Redesigning a minibinder against a hemerythrin-like protein

The surface this binder covers is a mostly helical face of a hemerythrin-like domain-containing protein from Pseudomonadota. Acidic side chains lie there among nonpolar ones, together with serines, histidines and a tyrosine. The binder is a helical minibinder of 72 residues.

Target sequence: MAMNKSHAPAAQKGVLGMLIDDHREAQRLFKEFKSAKDPARQEEIVRHACTALTAHTKIEEEHFYPFLRDADADAFGSLLDEATVEHASAKDLIAQLEAMKPADDLYEAHFTVLGEYTNHHIKEEEDELFPKVIDKAIDLRGLEKPMEDTRREAMSAKASA

Starting binder sequence: MSEEERRERYREIVRKQFRVASEALGSRDAEPDGEFERLLDEYLDVLRDESDGEEVLRAQRRLIELMLRLFQ

Co-folded model of the target and the binder:
């Protein structure tokens, strides 16, 4: 079941809401790709998703995951280790897709796999990690600004290209 | 968690990724072969050794390229 950000307590709502918004945007793009027939539109969707996912993984790896591991390594370490492996797979697929064009033979296959891997990752976070953060009453409010700043910077870097 | 336990968890994650991808691309009968397992061991070695990001990406690329070939 998808996490509803409006029900998160105040101490977690800002950060988890930001992450869930990213998750929904990624899911929307994967769904749009499935019905896109025009190569130019396909490339737009893929470029957008790759940029958004790059920024999303960056805020998680630079801020969210280290904070959780510092707060309670026993509680979170296993889930964060799994997320790290999932991020490595996504980063490779993103790097390959950014070097490809829609005419390339396995373009659609690469993006399909990225989408399925991302959806699995999202499900693990929303079903397991985020509820545990809430159950442990981890105060995330200090991460809001650093994560927003990092996300904005990562998104801006891609737009300038 | 011991390094051996962590390694086994990472192995299971990547094997799950194989199954997820095979189902998504309609290749449900595809199975990891000996080459996939060998490349998986290499990837897990790279992760254990805390290799630089480029080396991690190269190892992951080999796995993904083989996986997609097996789905053909």
């Amino acid at each position: 079941m998808a996490m509803n950000k409006s029900h998160a307590p105040a101490a977690q709502k800002g950060v988890l809401g930001m992450l869930i918004d990213d998750h929904r945007e990624a899911q929307r793009l994967f769904k749009e790709f499935k019905s896109a027939k025009d190569p130019a539109r396909q490339e737009e969707i893929v470029r957008h998703a790759c940029t958004a996912l790059t920024a999303h993984t960056k805020i998680e790896e630079e801020h969210f995951y280290p904070f959780l591991r510092d707060a309670d390594a026993d509680a979170f370490g296993s889930l964060l280790d799994e997320a790290t492996v999932e991020h490595a797979s996504a980063k490779d697929l993103i790097a390959q897709l950014e070097a490809m064009k829609p005419a390339d033979d396995l373009y659609e296959a690469h993006f399909t796999v990225l989408g399925e891997y991302t959806n699995h990752h999202i499900k693990e976070e929303e079903d397991e990690l985020f509820p545990k953060v809430i159950d442990k009453a981890i105060d995330l409010r200090g991460l809001e600004k650093p994560m927003e700043d990092t996300r904005r910077e990562a998104m801006s870097a891609k737009a300038s290209a | 968690m011991s390094e051996e336990e962590r390694r086994e968890r990472y192995r299971e994650i990547v094997r799950k990724q194989f199954r997820v991808a095979s189902e998504a691309l309609g290749s449900r009968d595809a199975e990891p072969d000996g080459e996939f397992e060998r490349l998986l061991d290499e990837y897990l070695d790279v992760l254990r050794d805390e290799s630089d990001g480029e080396e991690v990406l190269r190892a992951q690329r080999r796995l993904i390229e083989l996986m997609l070939r097996l789905f053909q």

All structures here are computed, and every verdict on binding is a prediction drawn from a modelled interface, not a measurement.

The starting binder lays helix 1 along the target from Ser78 and Asp81 to Thr112 and Val113, while helix 3 covers the region around the target's Ser89 and Asp92 and reaches His110. Each variant is made from the best design so far, called the incumbent, and compared with it. Substitutions are always in the binder.

What happens when A21Y in helix 1 is combined with Q60N in helix 3?

Result: The variant is predicted to bind far worse. Ala21 sits against the target's Val113 and Tyr117, and Gln60 hydrogen-bonds to the target's Ser89. The variant cannot be placed reliably on the target. A tyrosine may be too bulky, or an asparagine too short, but the two effects cannot be separated.

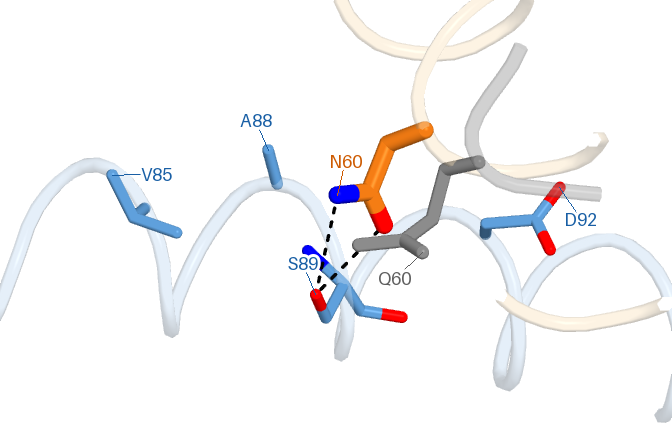
Q60N is shown with target Val85, Ala88, Ser89 and Asp92, the old side chain in gray, the new one in orange and the target's residues in blue. Each close-up shows one of several predicted models, with close polar atoms joined by dashes; the text counts only contacts that most of the models share.

How does I13L in helix 1 fare alongside Y43R in helix 2?

Result: This pair is predicted to bind worse. Ile13 rests on the target's Glu82 and Val85, whereas Tyr43 only grazes Val85 and Ala88. With no trustworthy model of the new complex, either the altered branching or the added charge could be responsible.

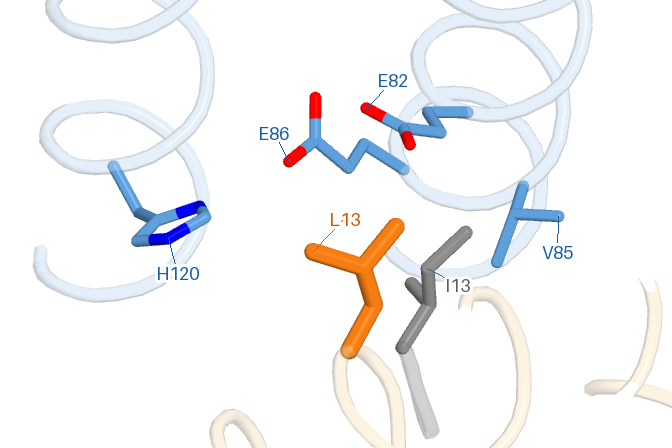
I13L is shown with target Glu82, Val85, Glu86 and His120.

What does V14M do in helix 1?

Result: It is predicted to bind worse. Val14 just brushes the target's Val85. The longer methionine may crowd that spot, though the variant's placement is too uncertain to show it.

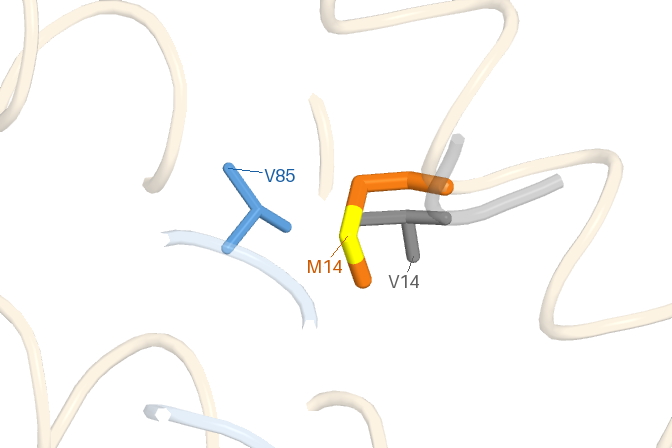
V14M is shown beside target Val85.

Does I64L, in helix 3, make a difference?

Result: The leucine version is predicted to bind worse. Ile64 lies against the target's Asp92 and Leu93. No dependable arrangement emerges for the variant, but since the two side chains are equal in size, shape probably matters here.

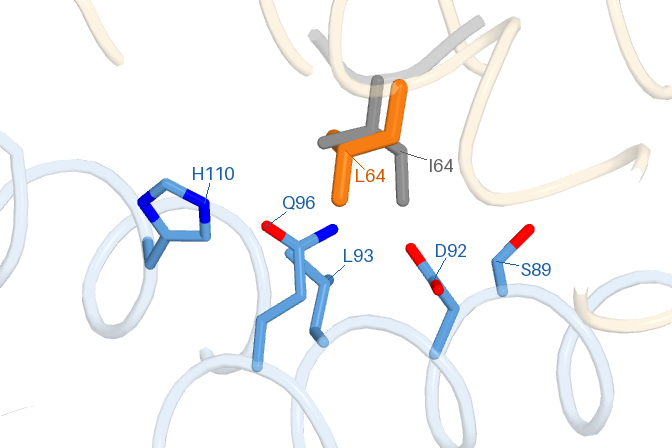
I64L is shown with target Ser89, Asp92, Leu93, Gln96 and His110.

What follows from R6F, near the start of helix 1?

Result: The variant is predicted to bind worse. Arg6 forms a salt bridge with the target's Asp81, which an uncharged ring cannot do. That loss is a likely cause, although the new contacts are uncertain.

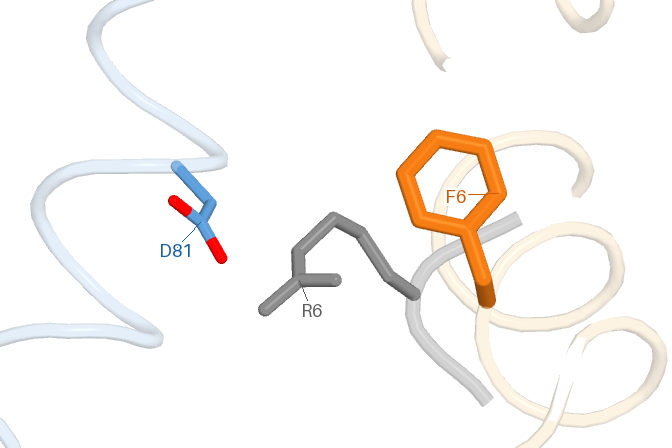
R6F is shown beside target Asp81.

How does helix 1 respond to I13M?

Result: This too is predicted to bind worse, leaving the starting design as the incumbent. A flexible methionine may fit the target's Glu82 and Val85 less snugly than branched isoleucine, but there is no reliable complex to confirm this.

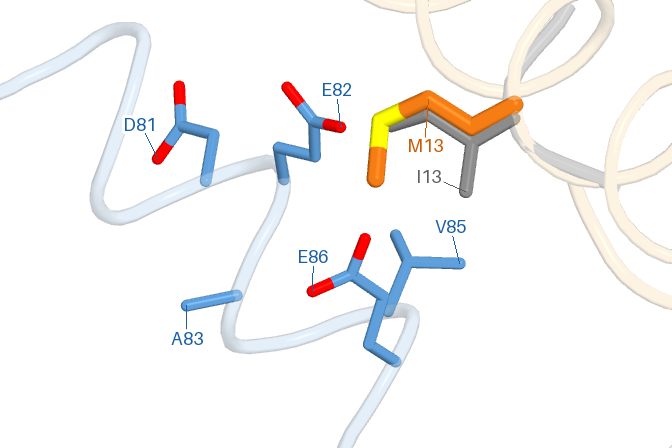
I13M, with the variant laid onto the earlier design's pose, is shown with target Asp81, Glu82, Val85 and Glu86.

What about Q17L, in the middle of helix 1?

Result: The variant is predicted to bind better and becomes the incumbent. Gln17 hydrogen-bonds to the target's Ser89 and leans on Tyr117. Leucine gives up the serine bond, keeps both the packing and a backbone hydrogen bond with Tyr117, and also meets the target's Glu86. Nearby, the binder's Lys16 gains a salt bridge to the target's Glu82. A nonpolar side chain plausibly costs less to bury beside the tyrosine ring than an amide does.

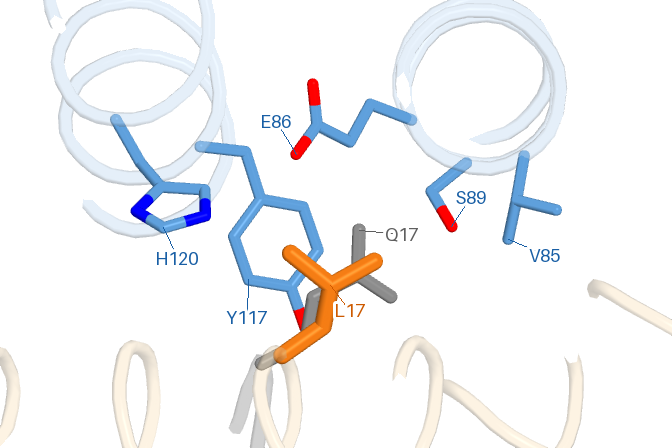
Q17L is shown with target Val85, Glu86, Ser89, Tyr117 and His120.

What comes of making I13V and V20W together in helix 1?

Result: The combination is predicted to bind far worse. Valine shortens the side chain facing the target's Glu82 and Val85, while tryptophan puts a large ring where Val20 meets the target's Glu116 and Tyr117. Lost packing, crowding or both may be at work, as the binder finds no convincing position.

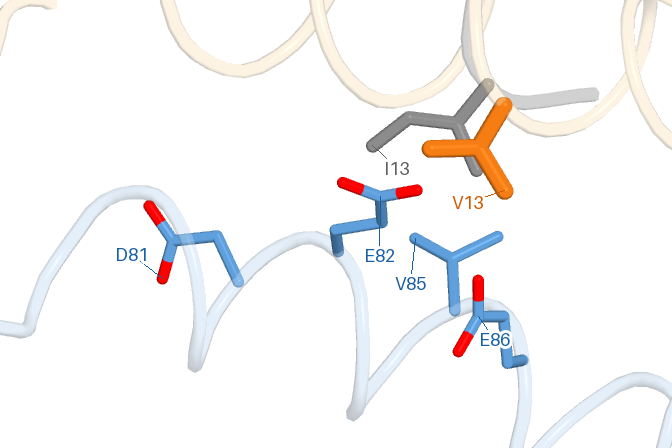
I13V is shown with target Asp81, Glu82, Val85 and Glu86.

How does L68F, toward the end of helix 3, turn out?

Result: It is predicted to bind far better, and Phe68 joins Leu17 in the incumbent. Leu68 packs only against the target's His110, but phenylalanine also reaches Leu93, Ala109 and Val113. The broad ring appears to fill a largely nonpolar hollow that leucine leaves partly empty.

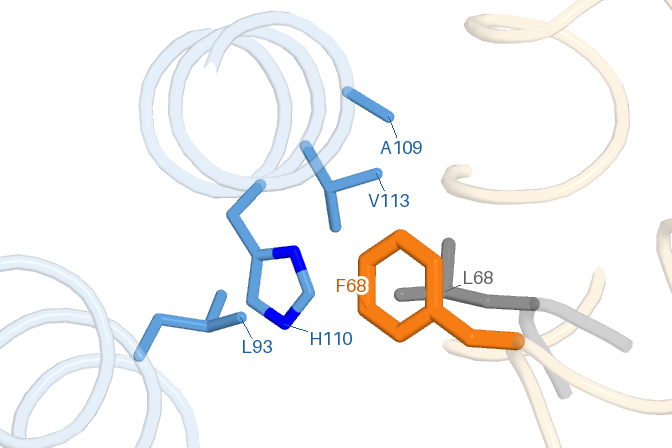
L68F is shown with target Leu93, Ala109, His110 and Val113.

What does Q72F do at the binder's last residue?

Result: Predicted binding is about the same, and the substitution is not kept. Gln72 hardly reaches the target's Leu106, while phenylalanine settles against Leu106 and Ala109. The added contact brings no clear gain, perhaps because a chain end is mobile.

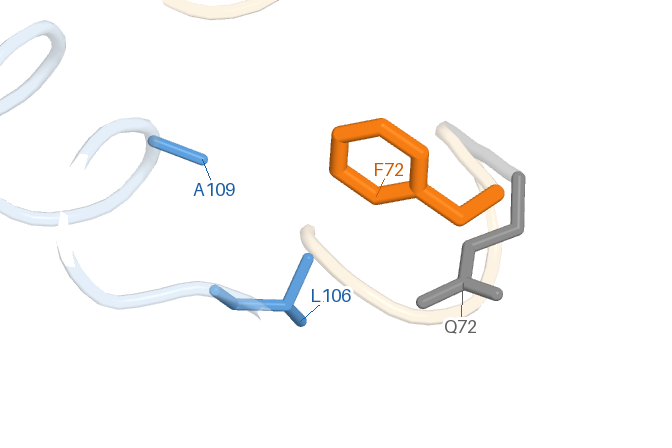
Q72F is shown with target Leu106 and Ala109.

What happens with Y10W and V20I, both in helix 1?

Result: The pair is predicted to bind better, and both are carried forward. Trp10 keeps the tyrosine's contacts with the target's Asp81 and Val85 and adds a hydrogen bond to the Asp81 backbone, as its ring NH allows. Ile20 retains the target's Glu116 and Tyr117 and extends to His120. The binder's Arg6 also now nestles against Asp81. Either modest enlargement could account for the gain.

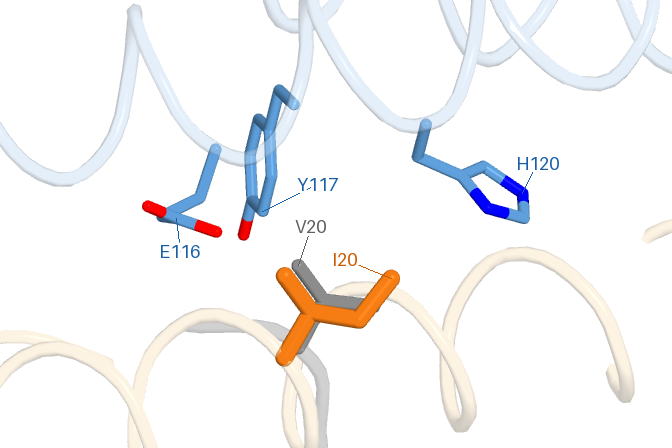
V20I is shown with target Glu116, Tyr117 and His120.

Does E55A in helix 3 matter?

Result: The prediction is essentially unchanged, and the incumbent stays. Neither glutamate nor alanine makes lasting contact with the target from this position.

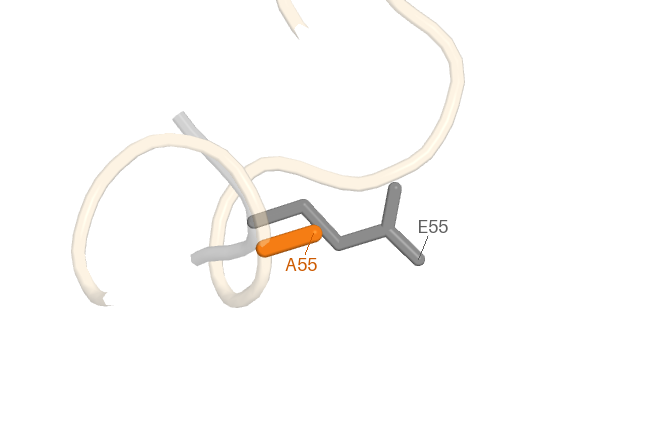
E55A is shown with no target residue close enough to be drawn.

And what of D41E in helix 2?

Result: The variant is predicted to bind about as well, and is not adopted. The side chain lengthens and keeps its charge, but neither form consistently touches the target.

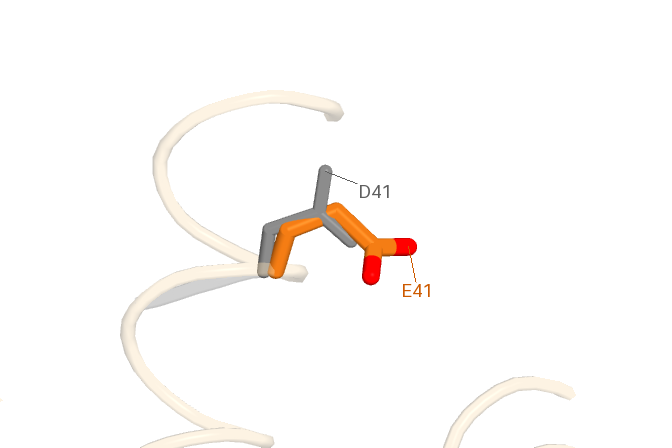
D41E is shown without target residues, none being near enough to draw.

What is the effect of V14A in helix 1?

Result: It is predicted to bind worse. Alanine loses the valine's light touch on the target's Val85, although the binder's Arg9 gains a salt bridge to the target's Glu82. Since the larger methionine also fares worse, valine's size may suit this spot, possibly by supporting neighbouring side chains.

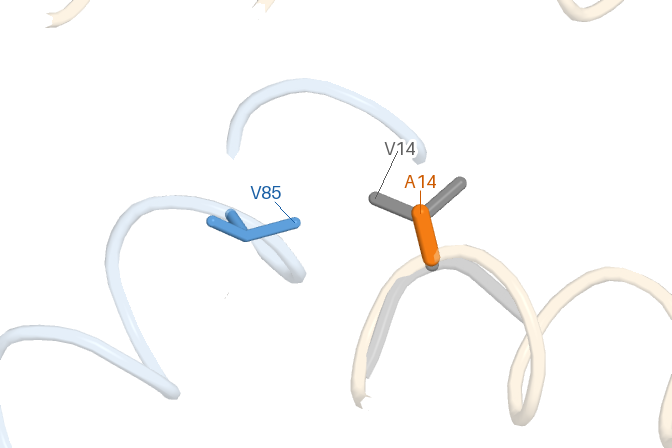
V14A is shown beside target Val85.

How does L17R in helix 1 compare with the incumbent?

Result: The arginine version is predicted to bind worse. It keeps leucine's contacts with the target's Tyr117 and adds a salt bridge to Glu86 and hydrogen bonds to Ser89 and the Tyr117 backbone. Elsewhere, the target's Asp81 loses its packing with Arg6 and its hydrogen bond from Trp10. Those losses, and the cost of stripping water from a charged group, may outweigh the new bonds.

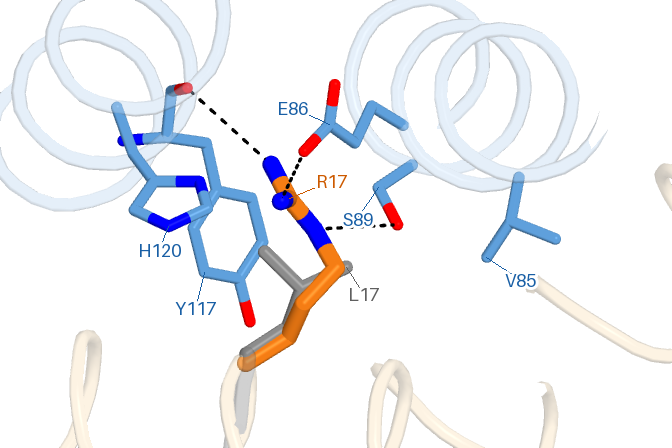
L17R is shown with target Val85, Glu86, Ser89, Tyr117 and His120.

What if V14A is paired with I64H in helix 3?

Result: Predicted binding is about level, so the incumbent remains. Ala14 here just skims the target's Val85. His64 covers the target's Ser89, Asp92 and Leu93 as isoleucine does and adds a hydrogen bond to Asp92, while the binder's Gln60 gains one to the Ser89 backbone. Because V14A alone is unfavorable, histidine seems to compensate, though it is not tested by itself.

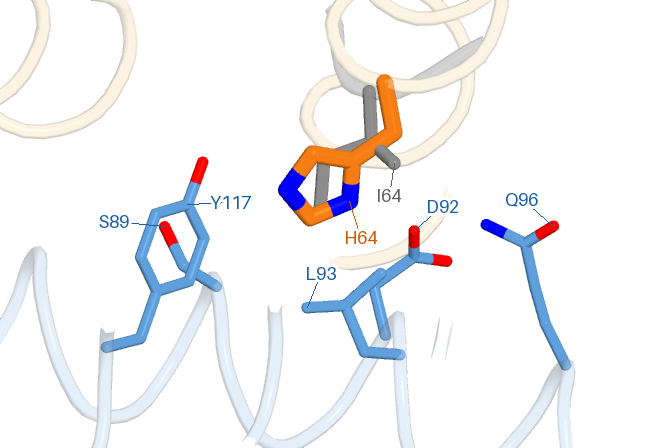
I64H is shown with target Ser89, Asp92, Leu93, Gln96 and Tyr117.

What happens when F68L restores the original residue in helix 3?

Result: The variant is predicted to bind far worse, and Phe68 stays. Leucine keeps the target's His110 but lets go of Leu93, Ala109 and Val113. Farther off, the binder's Arg6 and Trp10 lose contacts with the target's Asp81, and a new salt bridge from Lys16 to the target's Glu124 does not make up the difference. The ring may therefore help seat the whole binder.

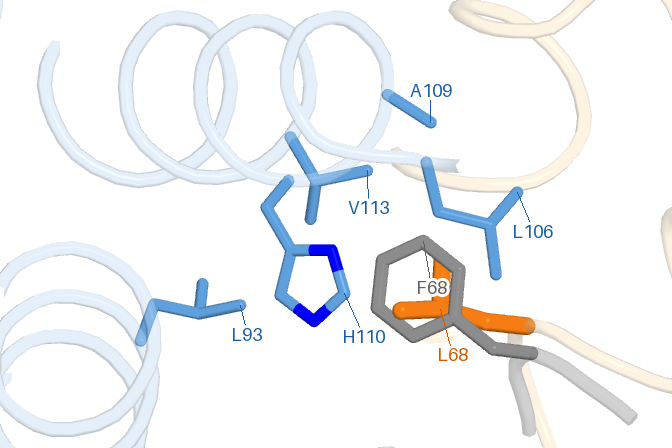
F68L is shown with target Leu93, Leu106, Ala109, His110 and Val113.

The best design overall carries Y10W, Q17L, V20I and L68F. It is predicted to bind far better than the starting design, and its interface is modelled with confidence.

Final binder sequence: MSEEERRERWREIVRKLFRIASEALGSRDAEPDGEFERLLDEYLDVLRDESDGEEVLRAQRRLIELMFRLFQ

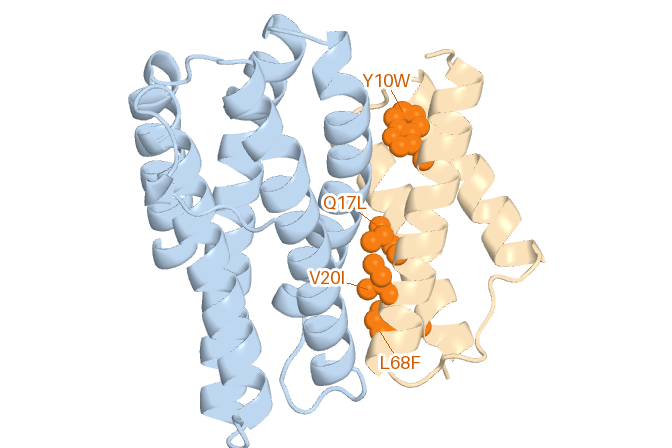
The whole final complex is shown with the target in pale blue, the binder in pale orange and the side chains that differ from the start as orange spheres.

What does this target want from a binder? Above all, the predictions favor phenylalanine at binder position 68, spanning the target's Leu93, Ala109, His110 and Val113. Beside the target's Tyr117 they favor leucine at 17 over glutamine or arginine, despite the hydrogen bonds those offer. Tryptophan at 10 and isoleucine at 20 are favored as a pair.

They also favor keeping arginine at 6 opposite the target's Asp81, and isoleucine at 13 and valine at 14 near its Val85. Position 64 is better served by isoleucine than leucine, with histidine a possible alternative. The binder's Gln60 and Arg61 supply polar links to the target's Ser89 and Asp92 in both the starting and final models.

The predictions argue against shrinking position 68 to leucine, putting arginine at 17 or resizing 14. They also suggest caution with large rings at 20 and 21, though each is tried only alongside another substitution. The changes tried at the chain end and away from the interface offer no clear predicted gain.